# Side-chain edits to a minibinder against a Bacteroidota zinc-finger protein

The target is a zinc-finger domain-containing protein from Bacteroidota, possibly a single domain of a larger protein. Its binding site is helical and mixes nonpolar and charged side chains. A 93-residue minibinder contacts it through helices 1 and 2.

Target sequence: MINRWKLSCRAATELMERQLREELNRSEKIKLGLHTLICSACRRYEKQTQLIEQLFRAKEKAAMEAKTEAQIEILEEKILEELKRKDLD

Starting binder: PPDFLIEAHQRNFPRAIEFFRRFGGRLGAFLIRIQYNEFVRMLRARGAEPSEEARRLFARFEREAARPDADAREVAELARELFEALNRDLAAA

Folding the sequences together gives this model.
């Protein structure tokens, strides 16, 4: 039964941290996916954590590539438009 | 929501503040808005609303963050004050 694969919210947040490091096996990915289908608060937490990490990485990459302020502004505008379209807010 | 999930979101807000402190900008301000909206959801799940203090701090933060000459480190302090006010609101809920 799908319900016997339920994670506690605490266990799910621990899996989300390991997911950022790409350390989940197939069973763990399935359990986390089932949990986030049921728990909207954990789903929002997962999306928010991943977004923050992705934005830190994007800023570090832009700095390493020596992008101009204009290039960064264009990128930021595109990211903001995409985030509003995905209704993260 | 259970208390540990609230604690989990309490870890994200400081990360969003750190992003804004370091980089500022519309993306940083958007991250703070996401965190504010999440805390409002948590308050409402407990039958409460954000305090007048929290609402005014958020409005002030968004106004200051939108300024072209904003000092991200100074404006990030408003976000920290907002975080503390929201935590007081949650504790009272």

All structures and outcomes here are model predictions, and none has been checked by experiment. Each step makes three edits to the template, the best binder so far, and is compared with it. Edited positions always belong to the binder.

## Step 1

Ala16His, Arg22Leu and Gln35Asn are together computed to be highly unfavorable, and no reliable complex emerges. In the template, Ala16 and Arg22 only graze target Ile52 and Phe56, while Gln35 on helix 2 hydrogen-bonds to target Gln48. The shorter Asn may not reach that partner, and His may crowd the interface. The template stands.

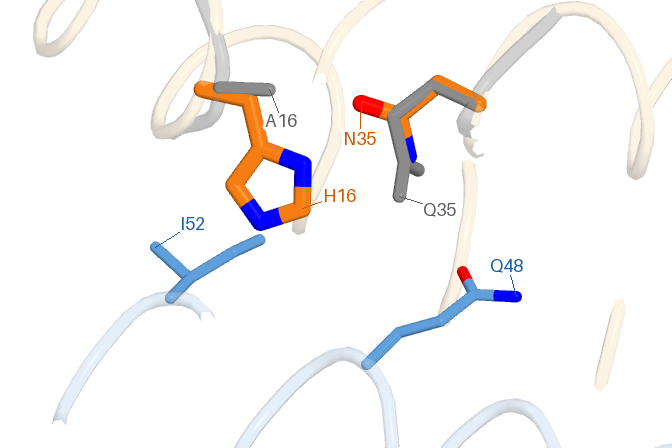
Ala16His and Gln35Asn overlaid on the template's pose near target Gln48 and Ile52, with old side chains gray, new ones orange and target residues blue. In every panel, a dashed line is a polar contact in that particular model; only those that persist from model to model count as bonds in the text.

## Step 2

With Phe4Tyr, Asn12Trp and Arg15Leu, all on helix 1, the predicted effect is negative, and the binding mode is uncertain. Template Phe4 rests on target Cys9 and Arg10. Asn12 lies against target Tyr45 and Ile52 and hydrogen-bonds to Thr49, where Trp may be too bulky. Leu cannot reproduce Arg15's salt bridge to target Glu53. The edits are dropped.

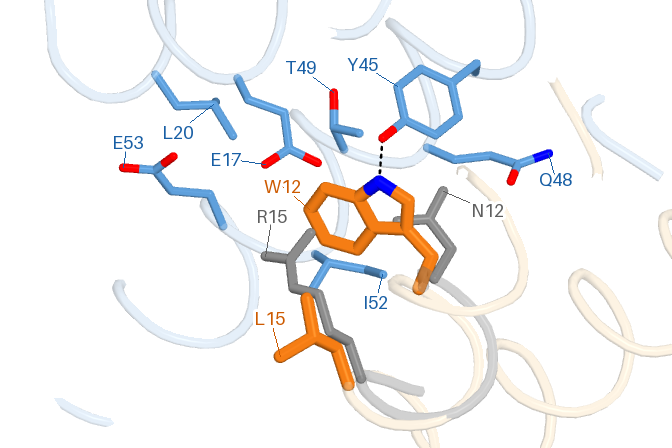
Asn12Trp and Arg15Leu beside target Tyr45, Thr49, Ile52 and Glu53.

## Step 3

The variant with Phe23Met, Leu27Tyr and Asn37Glu underperforms badly in silico and has no dependable placement. Template Phe23 contacts target Phe56 and Lys59, while Asn37 has no lasting partner. Leu27 fits against target Glu76, Ile79 and Leu80, a space that may not admit a tyrosine ring. The template is retained.

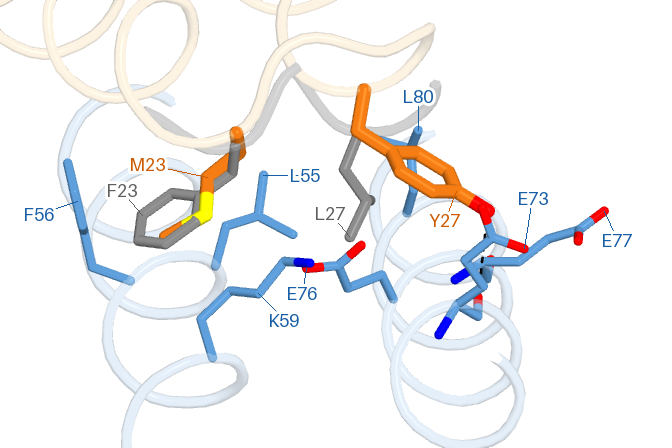
Leu27Tyr and Phe23Met among target Phe56, Lys59, Glu76 and Leu80.

## Step 4

For Phe19Lys, Arg33Gln and Arg41Phe, the predicted effect is strongly negative, with the complex poorly defined. Template Arg33 makes no steady contact, and Arg41 lies against the like-charged target Arg44. Phe19 covers target Leu55, Phe56 and Lys59, so Lys plausibly puts a positive charge on a nonpolar patch beside another lysine. Nothing is carried forward.

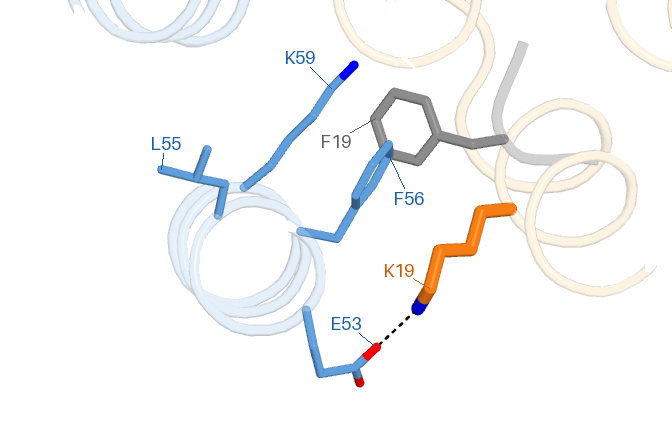
Phe19Lys facing target Leu55, Phe56 and Lys59.

## Step 5

Arg15Lys, Phe23Met and Leu27Ile are computed to be unfavorable. Lys15 stays on target Ile52 but moves its salt bridge from Glu53 to Glu17. Met23 keeps target Lys59 and loses Phe56. Ile27 preserves leucine's contacts, adding target Leu55 and a backbone hydrogen bond to Glu76. With gains and losses mixed, the cause is unclear. The template is unchanged.

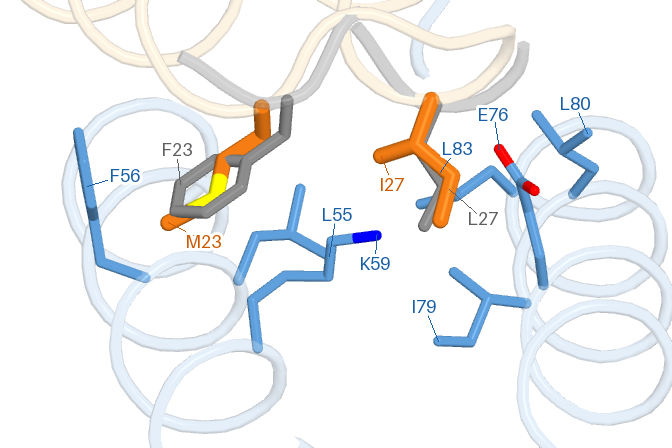
Leu27Ile and Phe23Met near target Leu55, Phe56, Lys59 and Glu76.

## Step 6

The predicted effect of Ala8Leu, Leu27Gly and Leu31Ala is roughly neutral. Leu8, like Ala, sits on target Thr13 and Tyr45. On helix 2, Gly27 gives up target Glu76, Ile79 and Leu80, and Ala31 gives up Leu51 and Ile52; both merely brush Leu55. Either this packing is dispensable or the larger Leu8 compensates. The template stays.

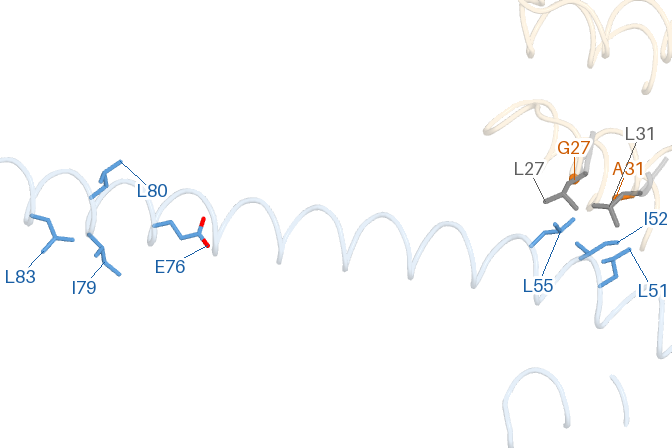
Leu27Gly and Leu31Ala opposite target Leu51, Ile52, Leu55, Ile79 and Leu80.

## Step 7

A binder carrying Arg11Gly, Phe23Leu and Phe30Leu underperforms in silico. Gly11 loses a faint contact with target Tyr45 and may loosen helix 1. Leu23 keeps target Lys59 but not Phe56, and Leu30 keeps target Leu83 but not Leu80, perhaps because it covers less surface than a ring. These edits are discarded.

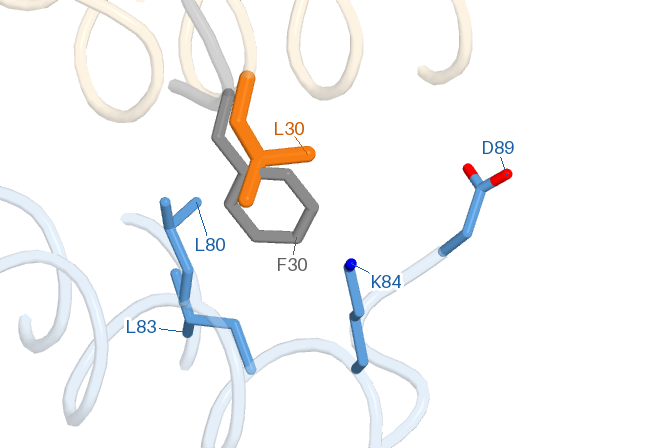
Phe30Leu beside target Leu80 and Leu83.

## Step 8

Arg11Glu, Glu18Ala and Arg26Lys leave the computed outcome essentially unchanged. Lys26 preserves the salt bridge to target Glu77 and the contact with Leu80, without arginine's closeness to Lys84. Glu11 remains peripheral, and Ala18 largely withdraws from target Phe56. Binder Glu7 gains a salt bridge to target Arg10, with no net benefit. The template is kept.

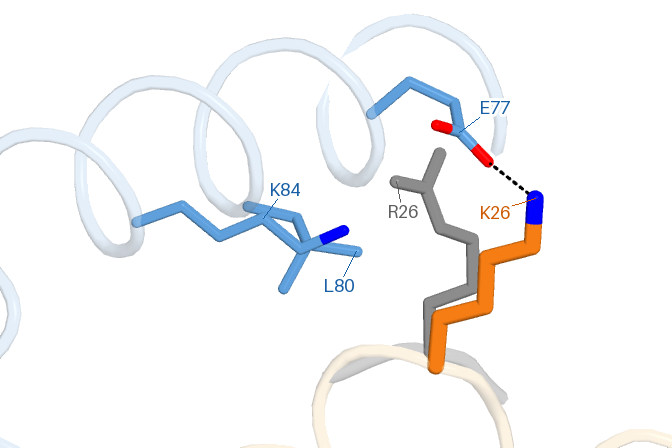
Arg26Lys near target Glu77, Leu80 and Lys84.

## Step 9

Leu5Phe, Ala8Leu and Phe19Tyr, all on helix 1, are computed to be favorable. Where Leu5 meets only target Ala41, Phe5 also reaches Cys9 and Cys42. Leu8 keeps target Thr13 and Tyr45, Tyr19 keeps Leu55, Phe56 and Lys59, and binder Arg15 gains target Phe56. Fuller nonpolar packing is a plausible reason, though no edit is isolated. This variant becomes the template.

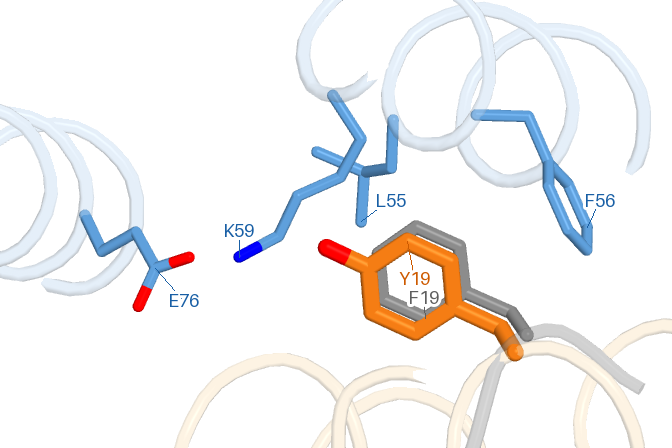
Phe19Tyr with target Leu55, Phe56, Lys59 and Glu76.

## Step 10

Adding Pro14Leu, Phe23Asn and Ala66Glu gives a design that outperforms the template in silico. Asn23 retains target Lys59 and releases Phe56, which binder Arg22 now contacts. Losing that ring contact is therefore unlikely to explain steps 5 and 7 by itself. Positions 14 and 66 have no steady target contact before or after, although removing proline may steady helix 1. All three edits are adopted.

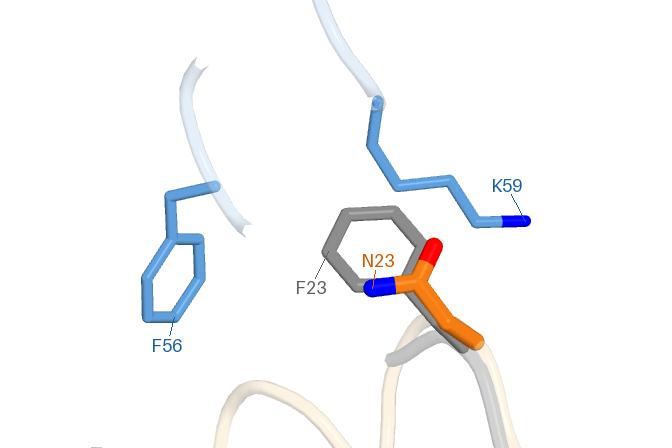
Phe23Asn next to target Phe56 and Lys59.

## Step 11

Phe5Pro, Asn12Ala and Leu27Gly have a strongly negative predicted effect. Phe5 spans target Cys9, Thr13, Ala41, Cys42 and Tyr45, whereas Pro only skims Cys9. Ala12 loses the hydrogen bond to target Thr49, and Gly27 sheds most of leucine's packing. Binder Phe4 shifts onto target Cys42 and Tyr45 without rescuing the design. Since Gly27 is tolerated in step 6, the helix 1 edits are likelier causes. The template holds.

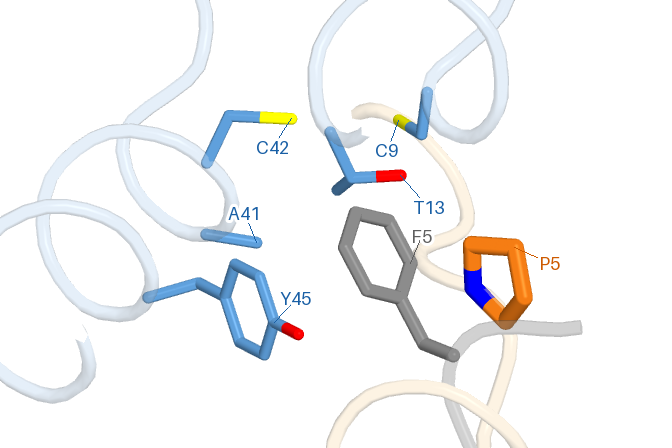
Phe5Pro by target Cys9, Thr13, Ala41, Cys42 and Tyr45.

## Step 12

The combination of Phe5Leu, His9Lys and Tyr19Val is computed to be very unfavorable, leaving no trustworthy binding mode. Template His9 lies on target Tyr45, between the patches covered by Phe5 and Tyr19. Removing all three rings probably thins the packing along helix 1. Leu5 is compatible with the starting complex, so it is unlikely to be the sole cause. The edits are set aside.

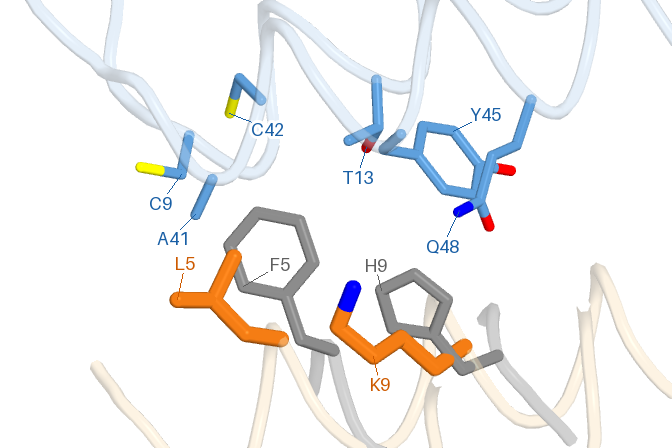
Phe5Leu and His9Lys near target Cys9, Ala41, Cys42 and Tyr45.

## Step 13

With Leu8Ala, Asn12Asp and Arg26His, the binder underperforms severely in silico and cannot be placed with confidence. Ala8 restores the smaller starting residue over target Thr13 and Tyr45. Asp12 would put a charge against target Tyr45 and Ile52 and remove the amide that bonds to Thr49. The mostly neutral His is a poor substitute in Arg26's salt bridge to target Glu77. The template remains.

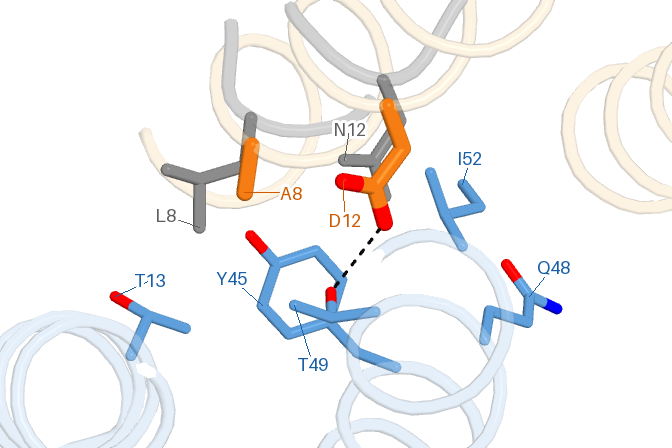
Asn12Asp and Leu8Ala facing target Thr13, Tyr45, Thr49 and Ile52.

## Step 14

The predicted effect of Phe5Tyr, Arg26Lys and Ile34Asp is negative. Tyr5 hydrogen-bonds to the backbone of target Ala41 but loses the rest of phenylalanine's patch. Unlike in step 8, Lys26 fails to hold target Glu77. Asp34 keeps target Gln48 and loses Leu88, and binder Leu27 leaves target Leu80. One new hydrogen bond apparently cannot offset these losses, and the edits are not kept.

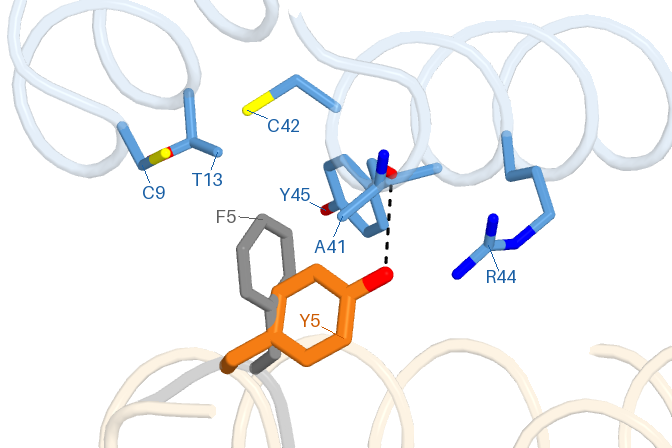
Phe5Tyr among target Cys9, Ala41, Cys42 and Tyr45.

## Step 15

Phe5Tyr, now with Arg26Gln and Arg41Tyr, is computed to be unfavorable. Tyr5 contacts target Cys9, Ala41 and Cys42 and bonds to the Cys42 backbone, but misses Thr13 and Tyr45. Neutral Gln26 forfeits the salt bridge to target Glu77, a loss shared with step 14. Tyr41 removes the like-charge pairing with target Arg44 but scarcely reaches it. The template carries on.

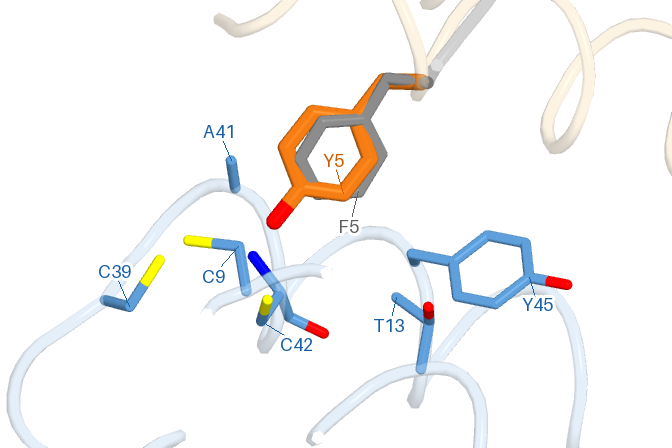
Phe5Tyr with target Cys9, Thr13, Ala41 and Cys42.

## Step 16

Leu8Met, Phe30Glu and Asn37Arg together underperform in silico. Met8 keeps target Thr13 and Tyr45. Glu30 retains target Leu80 but loses Leu83 and Asp89, and its charge probably suits this leucine surface poorly. Arg37 loses the hydrogen bond that Asn makes to target Asp89 in this template. None of the edits is retained.

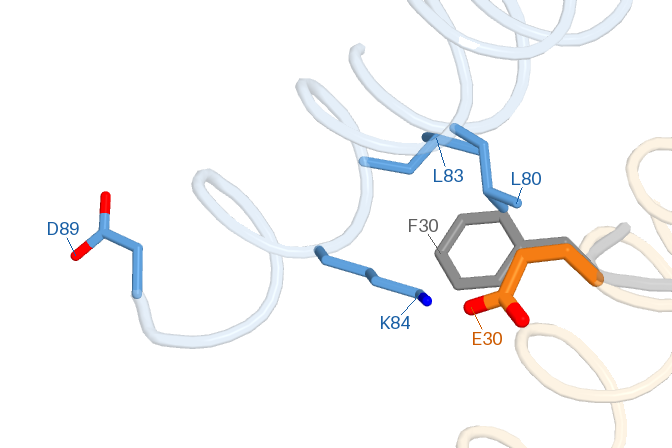
Phe30Glu near target Leu80, Leu83, Lys84 and Asp89.

## Step 17

For Ile6Trp, Leu27Ala and Pro68Glu, the predicted effect is positive. Ala27 keeps target Leu55 and Glu76 while giving up Ile79 and Leu80, and binder Glu18 and Arg22 leave target Phe56. Position 6 on helix 1 and position 68 in a loop still lack steady target contacts. The contacts do not explain the gain, which may arise within the binder's own fold. This design is the new template.

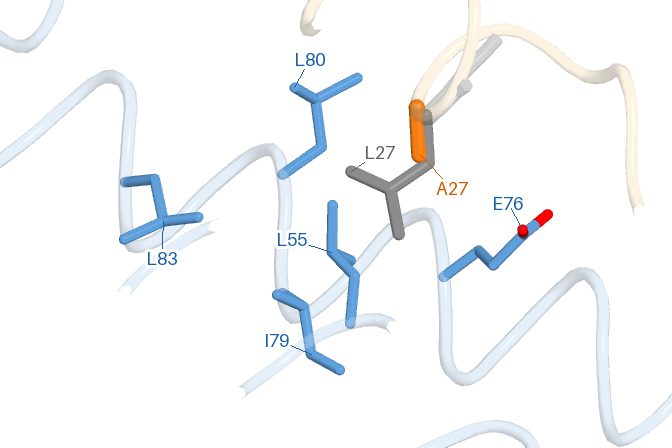
Leu27Ala opposite target Leu55, Glu76, Ile79 and Leu80.

## Step 18

Phe4Glu, Arg26His and Ile34Arg are computed to be highly unfavorable. Phe4 packs against target Cys9, Arg10 and Thr13, whereas Glu hardly engages them, and His26 loses the salt bridge to target Glu77. Arg34 gains a salt bridge to target Asp87 and a hydrogen bond to Gln48, but binder His9 and Glu38 lose their own bonds to that glutamine. The losses seem to dominate, and the template is retained.

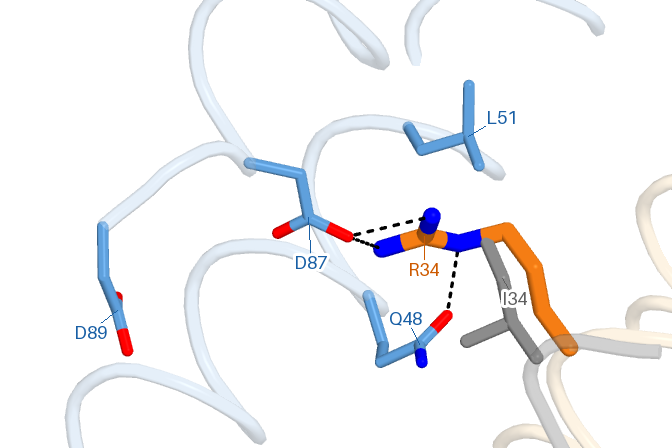
Ile34Arg beside target Gln48, Leu51 and Asp87.

## Final design

The best design is the step 17 template, which combines the edits of steps 9, 10 and 17. It far outperforms the starting binder in silico, and its interface is predicted with confidence.

Final binder: PPDFFWELHQRNFLRAIEYFRRNGGRAGAFLIRIQYNEFVRMLRARGAEPSEEARRLFARFEREAEREDADAREVAELARELFEALNRDLAAA

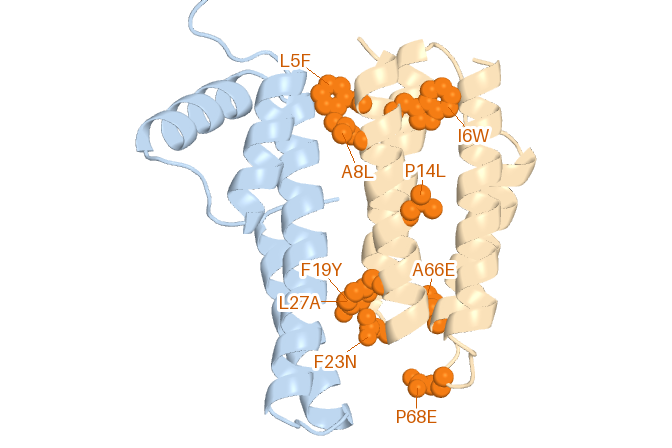
The final complex, with the target pale blue, the binder pale orange and side chains that differ from the start as orange spheres.

## What the predictions favor

Because edits come in groups, preferences at single positions are inferences. On helix 1, the predictions favor Phe4 and Phe5 over the target patch around Cys9, Ala41 and Cys42, Leu8 and His9 on target Tyr45, and an aromatic residue at 19 over target Leu55 and Phe56. Between these, the small neutral Asn12 bonds to target Thr49, and Arg15 pairs with target Glu53.

On helix 2, they favor a positive side chain at 26 that reaches target Glu77, and Phe30 on target Leu80. Ile34, Gln35 and Glu38 surround target Gln48, with Glu38 also pairing with target Arg44. Position 27 can be small, and position 23 needs no ring.

The changes to avoid, judging from the variants that underperform, are charges at 4, 19 or 30, Pro or Tyr at 5, replacement of Asn12, a bulky ring at 27, and loss of the salt bridge to target Glu77.